Antibody substitutions at a mixed charged and nonpolar site on CD44

The site on CD44, a cell-surface receptor for hyaluronan, posed a problem of mixed chemistry. A short helix placed acidic and basic side chains beside nonpolar ones, and the neighboring loops offered both greasy surface and polar groups. An antibody Fv had to cover the nonpolar parts without stranding the charges. All structures and outcomes described here were computed, and none was measured.

The target sequence was: MTGSMVTDKRLKDLNITCRYGGVFHVEKNGRYSISRTEAADLCKAFNSTLPTMAQMEKALSIGFETCRYGFIEGHVVIPRIHPNSICAANNTGVYILTSNTSQYDTYCFNASAPPEEDCTSVTQLPNAFEGPITIMT

The starting Fv was: VH: QVQLQESGPGLVAPSQSLSITCTVSGFKLKDNYINWVRQPPGKGLEWLGMIWADGDTYYNSALKSRLSISKDNSKSQVFLKMNSLHTDDTARYYCARFGTTDSAYWGQGTTLTVSS VL: DIVLTQSPASLSASVGETVTITCRASGNIKKFIAWYQQKQGKSPQLLVYYASLLADGVPSRFSGSGSGTQYSLKINSLQPEDFGSYYCQHYYGYRATFGGGTKLEIK

Modelled complex:
């Protein structure tokens, strides 16, 4: 195994949240490590797409918030209900990051999910990536 | 600068239909939701319905059978249609963006009078 | 639809007094409630959102509180410019509704 190919084929630990109107947060390997191009492919592995702003705002309106930046269609956002100085600098609503050329987490939308809060566990998915995947909730 | 402006017919006969246009600027309808609210003279605010950025619509259950909300993203316009008007539909009609953020933006409203 | 029962319907108070307006929801709205002030002939103005957060530029004498199905707006040290109508409004989920309103008159 060459050093140049190893990083793409290694274990990926995926942490996901409850789904809120089908919207959820995905973190790879415990850190901001997803590029915009990877984000769409990652959501596809969950039979999901990047959320639209409408889908994210609907999720916010039923209780979805995180303290993590992640991709949606066209933006990098963080959904905030409670103001918190270390989460989007006390902003509330769907806060849009104005400079987003780095790596982040991603949000995903599953159209087949229940319409409100769904905190049921997600079973392991078929491996759509090279290398093993662990899904944690 | 965010702005919303309603335009409508002003006076309509009973049993006819209402069509009011909300023209927005300072934000894109493809990324934003719009609410419709009315206020009869001397009375309180009544939510009529909303349209989400993706086109999904939700209505006040008591009025749902008579209401239709649609939009044209390219013209930055949202449309409220109400059928089978009655004199009790006389009110000031507002479009507004509120409900999920720390901001609220309202139009100035347009008065509809339903009278024979 | 979630019904908001707002009370009192009218209220009369003197400058400097403290007043409280209440809003009871027919279902849990999880603090997704706003309070608006409306002066005669004007559009509503946002005072409070998410039950207790002040909108930008709103004086600190206004405060909101509550959870679940019961919420309130408090105005400390009432000023002459505070007279008008007040509305609670929920925005939980994909719908909104307004309370019946409270007309605040200054003695």
């Amino acid at each position: 195994m060459t050093g140049s190919m190893v990083t793409d084929k290694r274990l990926k630990d995926l942490n996901i949240t409850c789904r809120y109107g089908g919207v959820f947060h995905v973190e790879k390997n415990g850190r901001y490590s997803i590029s915009r191009t990877e984000a769409a492919d990652l959501c596809k592995a969950f039979n999901s797409t990047l959320p639209t702003m409408a889908q994210m705002e609907k999720a916010l309106s039923i209780g979805f918030e995180t303290c993590r930046y992640g991709f949606i269609e066209g933006h990098v956002v963080i959904p905030r209900i409670h103001p918190n100085s270390i989460c989007a600098a006390n902003n509330t609503g769907v806060y849009i990051l104005t400079s987003n050329t780095s790596q982040y987490d991603t949000y995903c939308f599953n159209a087949s999910a229940p319409p409100e809060e769904d905190c049921t566990s997600v079973t392991q998915l078929p491996n759509a990536f090279e290398g093993p995947i662990t899904i944690m909730t | 600068q965010v702005q919303l402006q309603e335009s409508g017919p002003g006076l309509v006969a009973p049993s006819q239909s209402l069509s009011i246009t909300c023209t927005v600027s300072g934000f894109k309808l493809k990324d934003n939701y719009i609410n419709w609210v009315r206020q009869p003279p001397g009375k309180g605010l009544e939510w009529l319905g909303m349209i989400w950025a993706d086109g999904d619509t939700y209505y006040n259950s008591a009025l749902k059978s008579r209401l239709s909300i649609s939009k044209d993203n390219s013209k930055s316009q949202v449309f409220l249609k109400m059928n089978s008007l009655h004199t009790d539909d006389t009110a000031r009609y507002y479009c507004a963006r509120f409900g999920t953020t720390d901001s609220a933006y309202w139009g100035q409203g347009t008065t509809l009078t339903v009278s024979s | 639809d979630i019904v908001l029962t707002q009370s009192p319907a009218s209220l009369s108070a003197s400058v400097g007094e403290t007043v409280t307006i209440t809003c009871r929801a027919s279902g849990n709205i999880k603090k997704f409630i706003a309070w608006y002030q409306q002066k005669q002939g004007k559009s509503p103005q946002l005072l409070v959102y998410y039950a207790s957060l002040l909108a930008d530029g709103v004086p600190s004498r206004f405060s909101g509180s509550g959870s679940g199905t019961q919420y309130s707006l408090k105005i400390n040290s009432l000023q002459p410019e505070d007279f008008g109508s007040y509305y609670c409004q929920h925005y939980y989920g994909y719908r909104a509704t307004f309370g019946g309103g409270t007309k605040l008159e200054i003695k």

Numbering runs sequentially along each chain and follows no antibody scheme. Binder residues are marked VH or VL, and unmarked residues belong to CD44. At the start, VH faced the helix around A54, E57 and K58, while VL reached from K58 across S61 and I62 to the loop bearing I81 and H82. Each trial was built on the running best and compared with it.

Trial 1 combined VH D56Y with VL Y92N. The aspartate had formed a salt bridge with K58, and the tyrosine had rested against I62. The pair ranked far worse. No reliable pose emerged, so the new contacts could not be read, though giving up a charge partner and a broad packing surface together was a plausible cause.

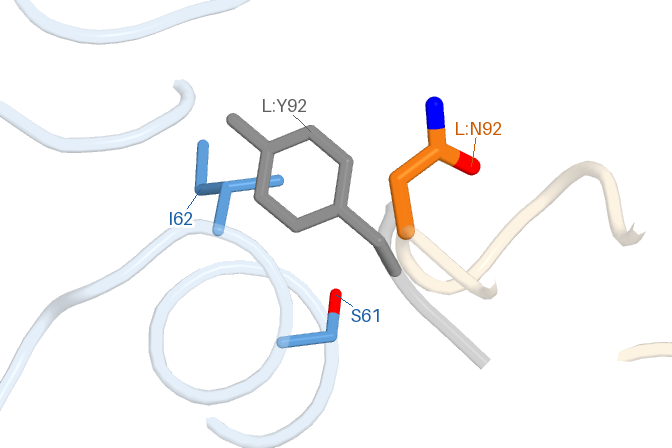
VL Y92N near S61 and I62, with the old side chain in gray, the new one in orange and target residues in blue. Each close-up shows one of several predicted models, with close polar atoms joined by dashes; the discussion ignores those that don't recur across predictions.

Trial 2 made VH D31L and VH Y33L in CDR-H1. The aspartate had only grazed M53 and H75, while the tyrosine had lain against E57. Computed binding went up, and this design became the running best. VH L31 now packed against M53 and H75, whereas VH L33 made no lasting contact. Leucine probably suited the methionine and the histidine ring better than a carboxylate, which is costly to strip of water, but the substitutions were not tested apart.

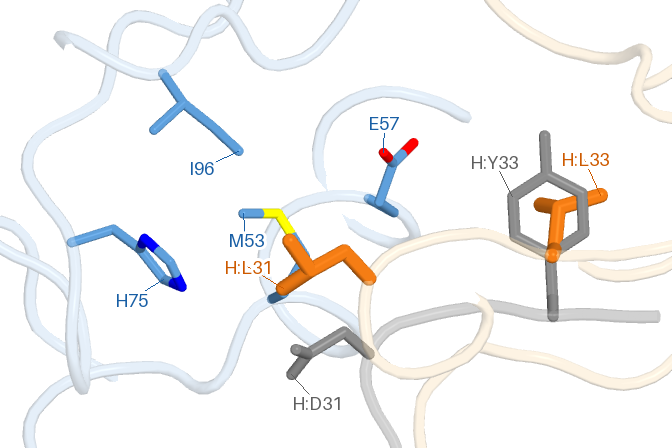
VH D31L and VH Y33L with M53, E57, H75 and I96.

Trial 3 paired VH G99N, at a position with no stable target contact, with VL Y94L, where the ring had leaned on K58. The result was a predicted gain, and both were carried forward. The leucine still packed on K58, the asparagine stayed clear of the target, and VH T101 lost its packing on G93. These contacts did not explain the improvement.

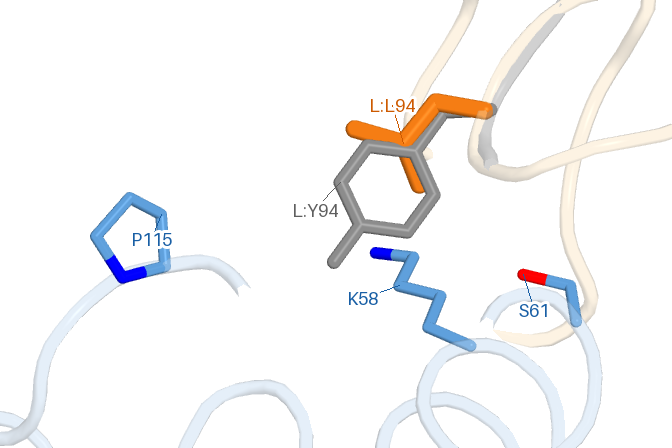
VL Y94L with K58, S61 and P115.

Trial 4 introduced VH D54L and VH D56Q in CDR-H2. Both aspartates had been salt-bridged to K58, and VH D54 had also touched A54. The predicted loss was large. The pose shifted, with VH L54 settling against M53, H75 and I96 and VH Q56 merely brushing A54 and E57. VH L31 left M53, and VH W52 left K58. The acidic pair had probably held the Fv in register, and new nonpolar contacts did not make up for its removal.

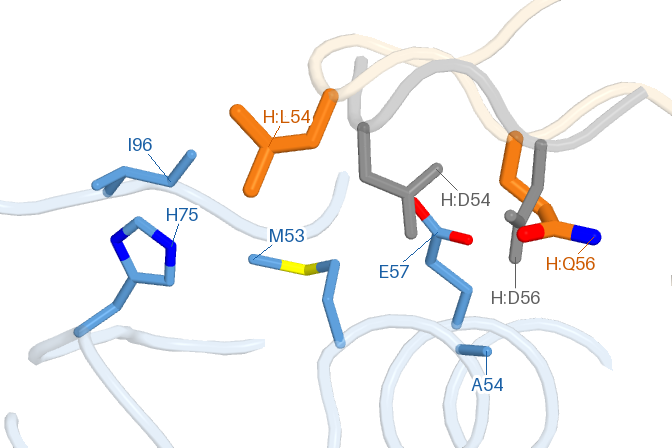
VH D54L and VH D56Q with M53, A54, E57, H75 and I96, the old binder overlaid on the new pose.

Trial 5 tested VL Y50M and VL Y92G. The first tyrosine had covered I81 and H82; the second had packed on I62 and, in the running best, hydrogen-bonded to E116. Computed binding fell sharply. The methionine kept only I81, the glycine hardly reached the target, and VL F32 lost S61 and I81. Removing both rings likely thinned the packing across the VL side.

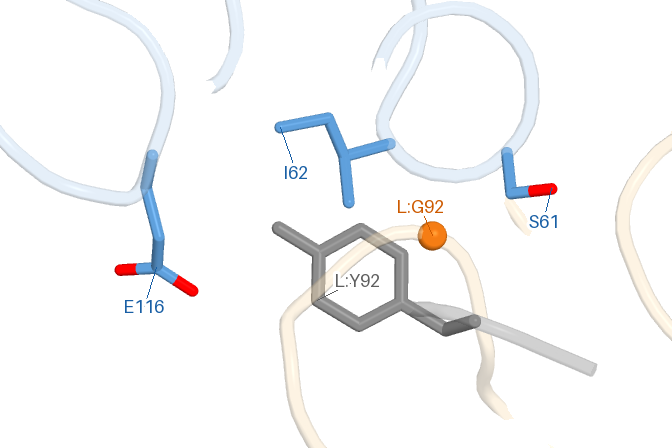
VL Y92G with S61, I62 and E116.

Trial 6 joined VH T100P to VL Y92L. The threonine had sat against L60 and S61, and the tyrosine had spanned I62 and E116. This was predicted to be highly damaging. Both replacements kept the old packing partners, but the hydrogen bond to E116 vanished and VL F32 lost I81, while VL K30 gained a salt bridge with E116. The missing hydroxyl or a proline-stiffened CDR-H3 could have been responsible.

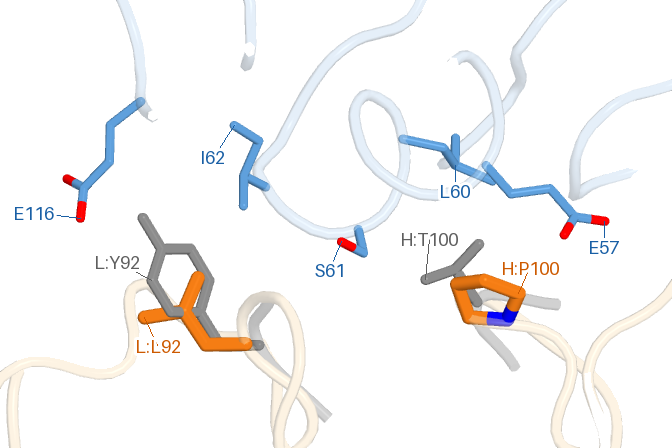
VH T100P and VL Y92L with E57, L60, S61, I62 and E116.

Trial 7 brought in VH T100Y and VL G93S. The threonine had touched L60 and S61, and the glycine backbone had hydrogen-bonded to S61, including to its main chain. The design ranked much worse. The tyrosine found no stable contact, the serine only skimmed S61, I62 and E116, and VH D102 lost its backbone bond to T92. The larger side chains may have prevented a close approach to the end of the helix.

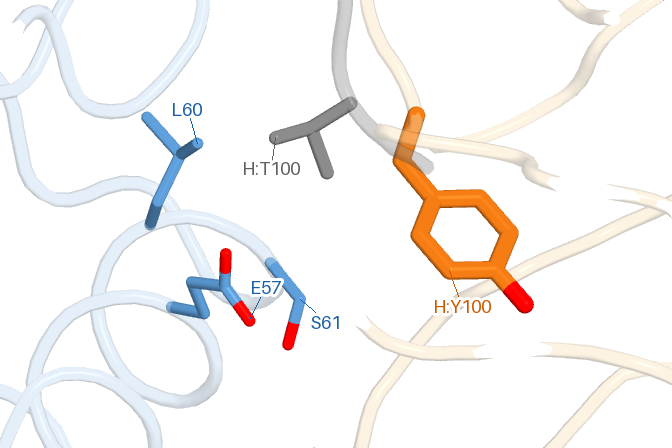
VH T100Y with E57, L60 and S61.

Trial 8 made VH K30T and VH A53S. The lysine had had no regular target contact, and the alanine had packed on A54. The pair was predicted to be advantageous and became the running best. VH T30 also stayed off the target, but VH S53 hydrogen-bonded to the A54 backbone and to E57. A small hydroxyl satisfying nearby polar groups was the likelier source of the gain, although no variant isolated it.

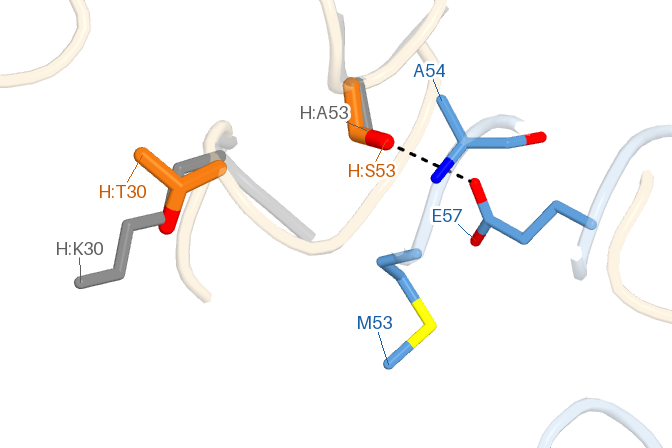
VH A53S and VH K30T with M53, A54 and E57.

Trial 9 combined VH W52F with VL G93A. The tryptophan had lain across E57 and K58, and the glycine backbone had bonded to S61. Computed binding went down. The phenylalanine kept K58 but lost E57, and the salt bridge from VH D54 to K58 disappeared. The alanine retained only the main-chain pairing with S61, though the VL L94 backbone picked up a bond there. The smaller ring may have supported the arrangement around K58 less well.

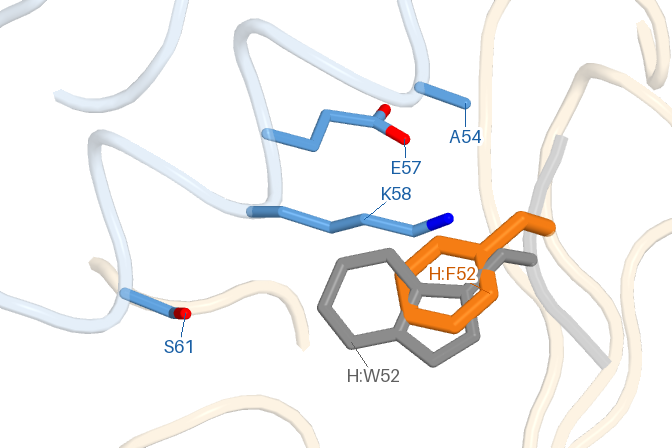
VH W52F with A54, E57, K58 and S61.

Trial 10 put VH L33P, at a position without a lasting contact, alongside VL G93A, at the glycine bonded to S61. A large predicted loss followed. The proline barely reached E57, the alanine again kept only the main-chain pairing, and VH S53 lost its bond to the A54 backbone. Proline may have distorted CDR-H1 and disturbed the adjacent loop, though the alanine could also have contributed.

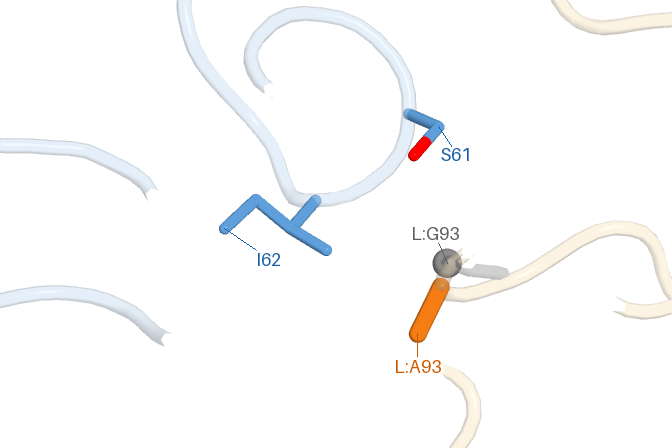
VL G93A with S61 and I62.

Trial 11 tried VH W52F with VL K30N. The indole had covered E57 and K58, while the lysine had had only a glancing contact with E117. This ranked far below the running best. The phenylalanine packed on A54 and K58, the asparagine made no steady contact, and VL Y92 lost its bond to E116. Less coverage of E57 and the removal of a positive charge near an acidic loop were both possible causes.

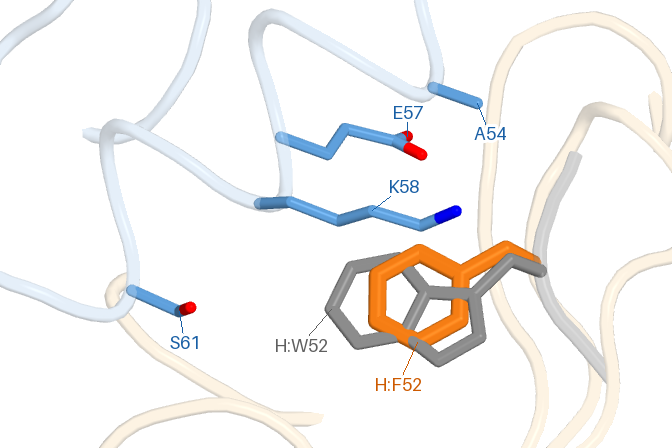
VH W52F with A54, E57, K58 and S61.

Trial 12 made VH D102H and VL F32L. The aspartate had packed on T92 and bonded to it through side chain and backbone; the phenylalanine had touched S61, I62, G63 and I81. Computed binding dropped steeply. The histidine preserved the T92 contacts, but the leucine reached only S61 and I62. VL Y92 also lost I62, and VL G93 lost its bonds to S61, suggesting that the aromatic ring had helped seat CDR-L3.

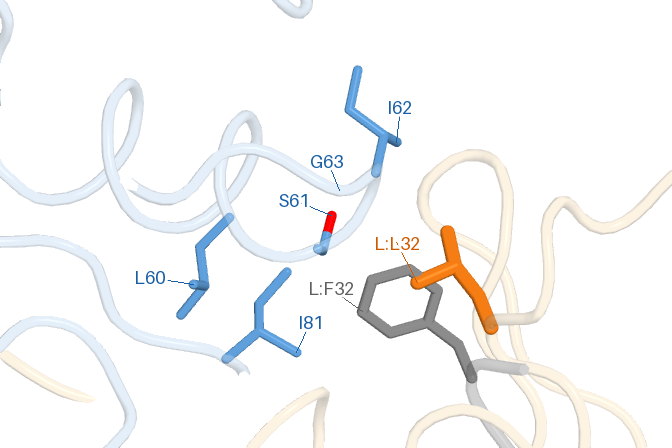
VL F32L with L60, S61, I62, G63 and I81.

Trial 13 paired VH W52E with VL Y92L, replacing the ring over E57 and K58 and the ring that linked I62 to E116. The prediction was a severe loss. The glutamate sat close to the like charge of E57, and neither VH D54 nor VH D56 kept its salt bridge with K58. The leucine held I62 but not E116. Repulsion probably disrupted the charged cluster, on top of the lost indole packing.

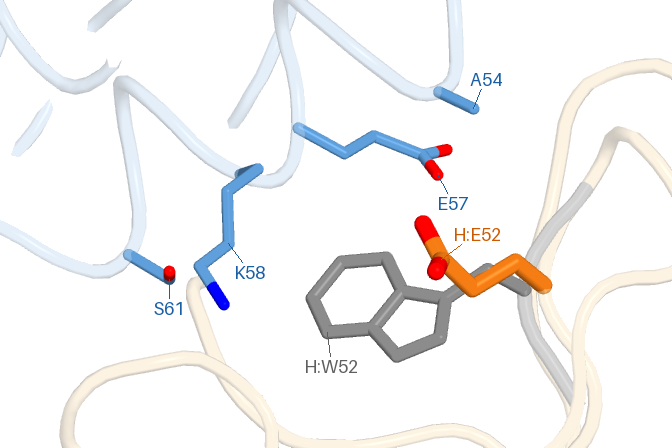
VH W52E with A54, E57, K58 and S61.

Trial 14 tested VH L31F and the framework substitution VL Y49F. The leucine had packed on M53 and H75, and the tyrosine had lightly touched I81, P83 and T92. The design ranked worse. VH F31 added I96 to its partners and VL F49 packed on P83, but VH S53 lost its bond to the A54 backbone. The extra packing may have come at the cost of a well-placed polar contact.

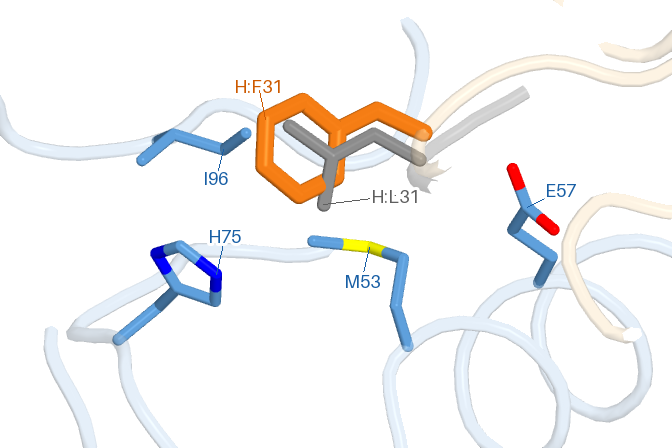
VH L31F with M53, E57, H75 and I96.

Trial 15 introduced VH D102N and VL G93N, where the old residues had hydrogen-bonded to T92 and S61, respectively. The pair was predicted to be damaging. VH N102 kept the bonds to T92 but not the packing. VL N93 traded the backbone bonds to S61 for packing on I62 and a bond to E116, apparently a poor exchange.

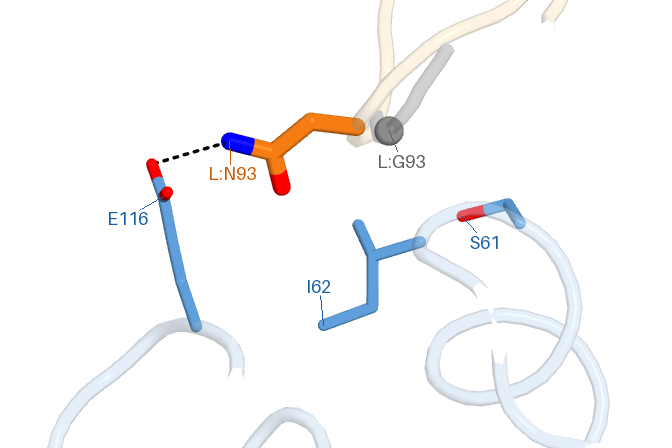
VL G93N with S61, I62 and E116.

Trial 16 combined VL F32L with VL Y92I. The phenylalanine had stretched from S61, I62 and G63 to I81, and the tyrosine had engaged I62 and E116. Computed binding declined. The leucine kept only I62, the isoleucine had no stable contact, and VL G93 again lost S61. New contacts from VH T100 to S61 and I81, and from VL K30 to E116, did not compensate. Branched aliphatic side chains seemed to lack the reach of the rings.

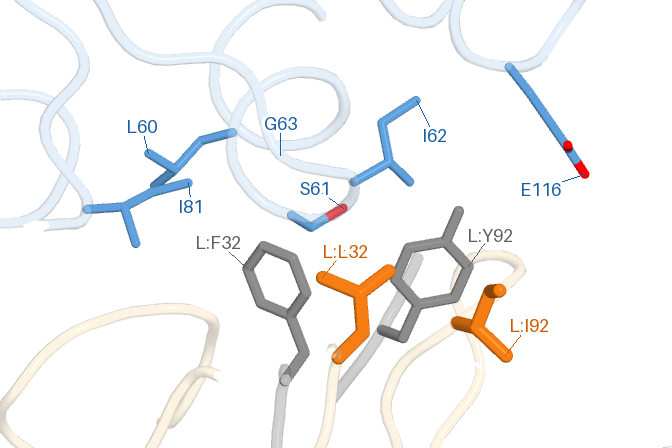
VL F32L and VL Y92I with L60, S61, I62, G63, I81 and E116.

Trial 17 made VH D102A and VL G93A, changing the aspartate that gripped T92 and the glycine bonded to S61. The outcome was a predicted loss. VL A93 kept the S61 bonds this time, while VH A102 retained only the backbone bond to T92. The missing side-chain contacts with T92 offered the most direct explanation, although a cost from the added VL methyl group could not be excluded.

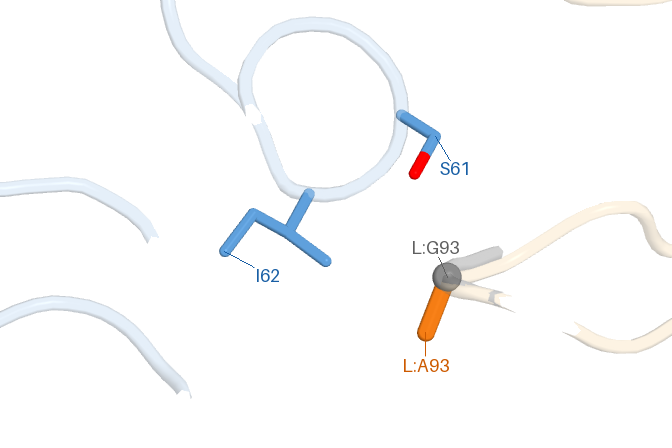
VL G93A with S61 and I62.

The overall best was the design from trial 8, carrying VH K30T, D31L, Y33L, A53S and G99N together with VL Y94L. It ranked far better than the start, and its interface was predicted with confidence.

Its sequence was: VH: QVQLQESGPGLVAPSQSLSITCTVSGFKLTLNLINWVRQPPGKGLEWLGMIWSDGDTYYNSALKSRLSISKDNSKSQVFLKMNSLHTDDTARYYCARFNTTDSAYWGQGTTLTVSS VL: DIVLTQSPASLSASVGETVTITCRASGNIKKFIAWYQQKQGKSPQLLVYYASLLADGVPSRFSGSGSGTQYSLKINSLQPEDFGSYYCQHYYGLRATFGGGTKLEIK

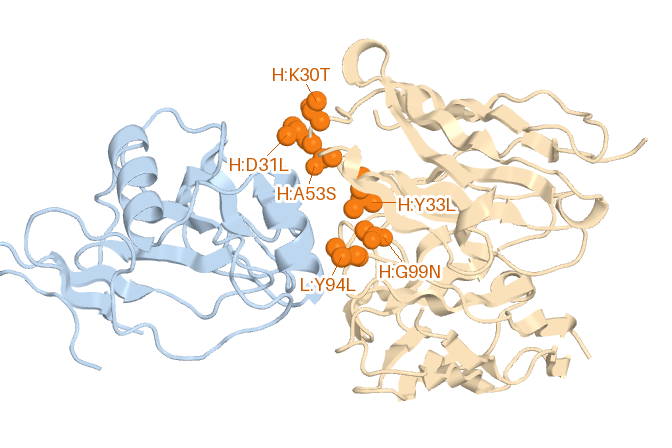
The whole final complex, with CD44 in pale blue, the Fv in pale orange and side chains that differ from the start as orange spheres.

Because substitutions came in pairs, the preferences at single positions remained inferences. On the VH side, the predictions favored acidic residues at VH 54 and 56 to pair with K58, tryptophan at VH 52 to cover E57 and K58, and a small hydroxyl at VH 53 for A54 and E57. They also favored a medium-sized nonpolar side chain at VH 31 against M53 and H75, and polar residues at VH 101 and 102 facing T92 and G93. On the VL side, they favored aromatic rings at VL 32, 50 and 92 over I62, I81 and H82, with the VL Y92 hydroxyl reaching E116. Glycine was preferred at VL 93 for backbone bonding to S61, and leucine sufficed at VL 94 against K58.

The predictions argued against neutralizing the partners of K58, placing an acid at VH 52 beside E57, shrinking the contacting aromatics at VH 52 or VL 32, 50 and 92, and putting proline at VH 33 or proline or a bulky ring at VH 100. The designs that ranked best improved the fit around M53, A54 and E57 while keeping the K58 salt bridges and the S61 backbone bonds intact.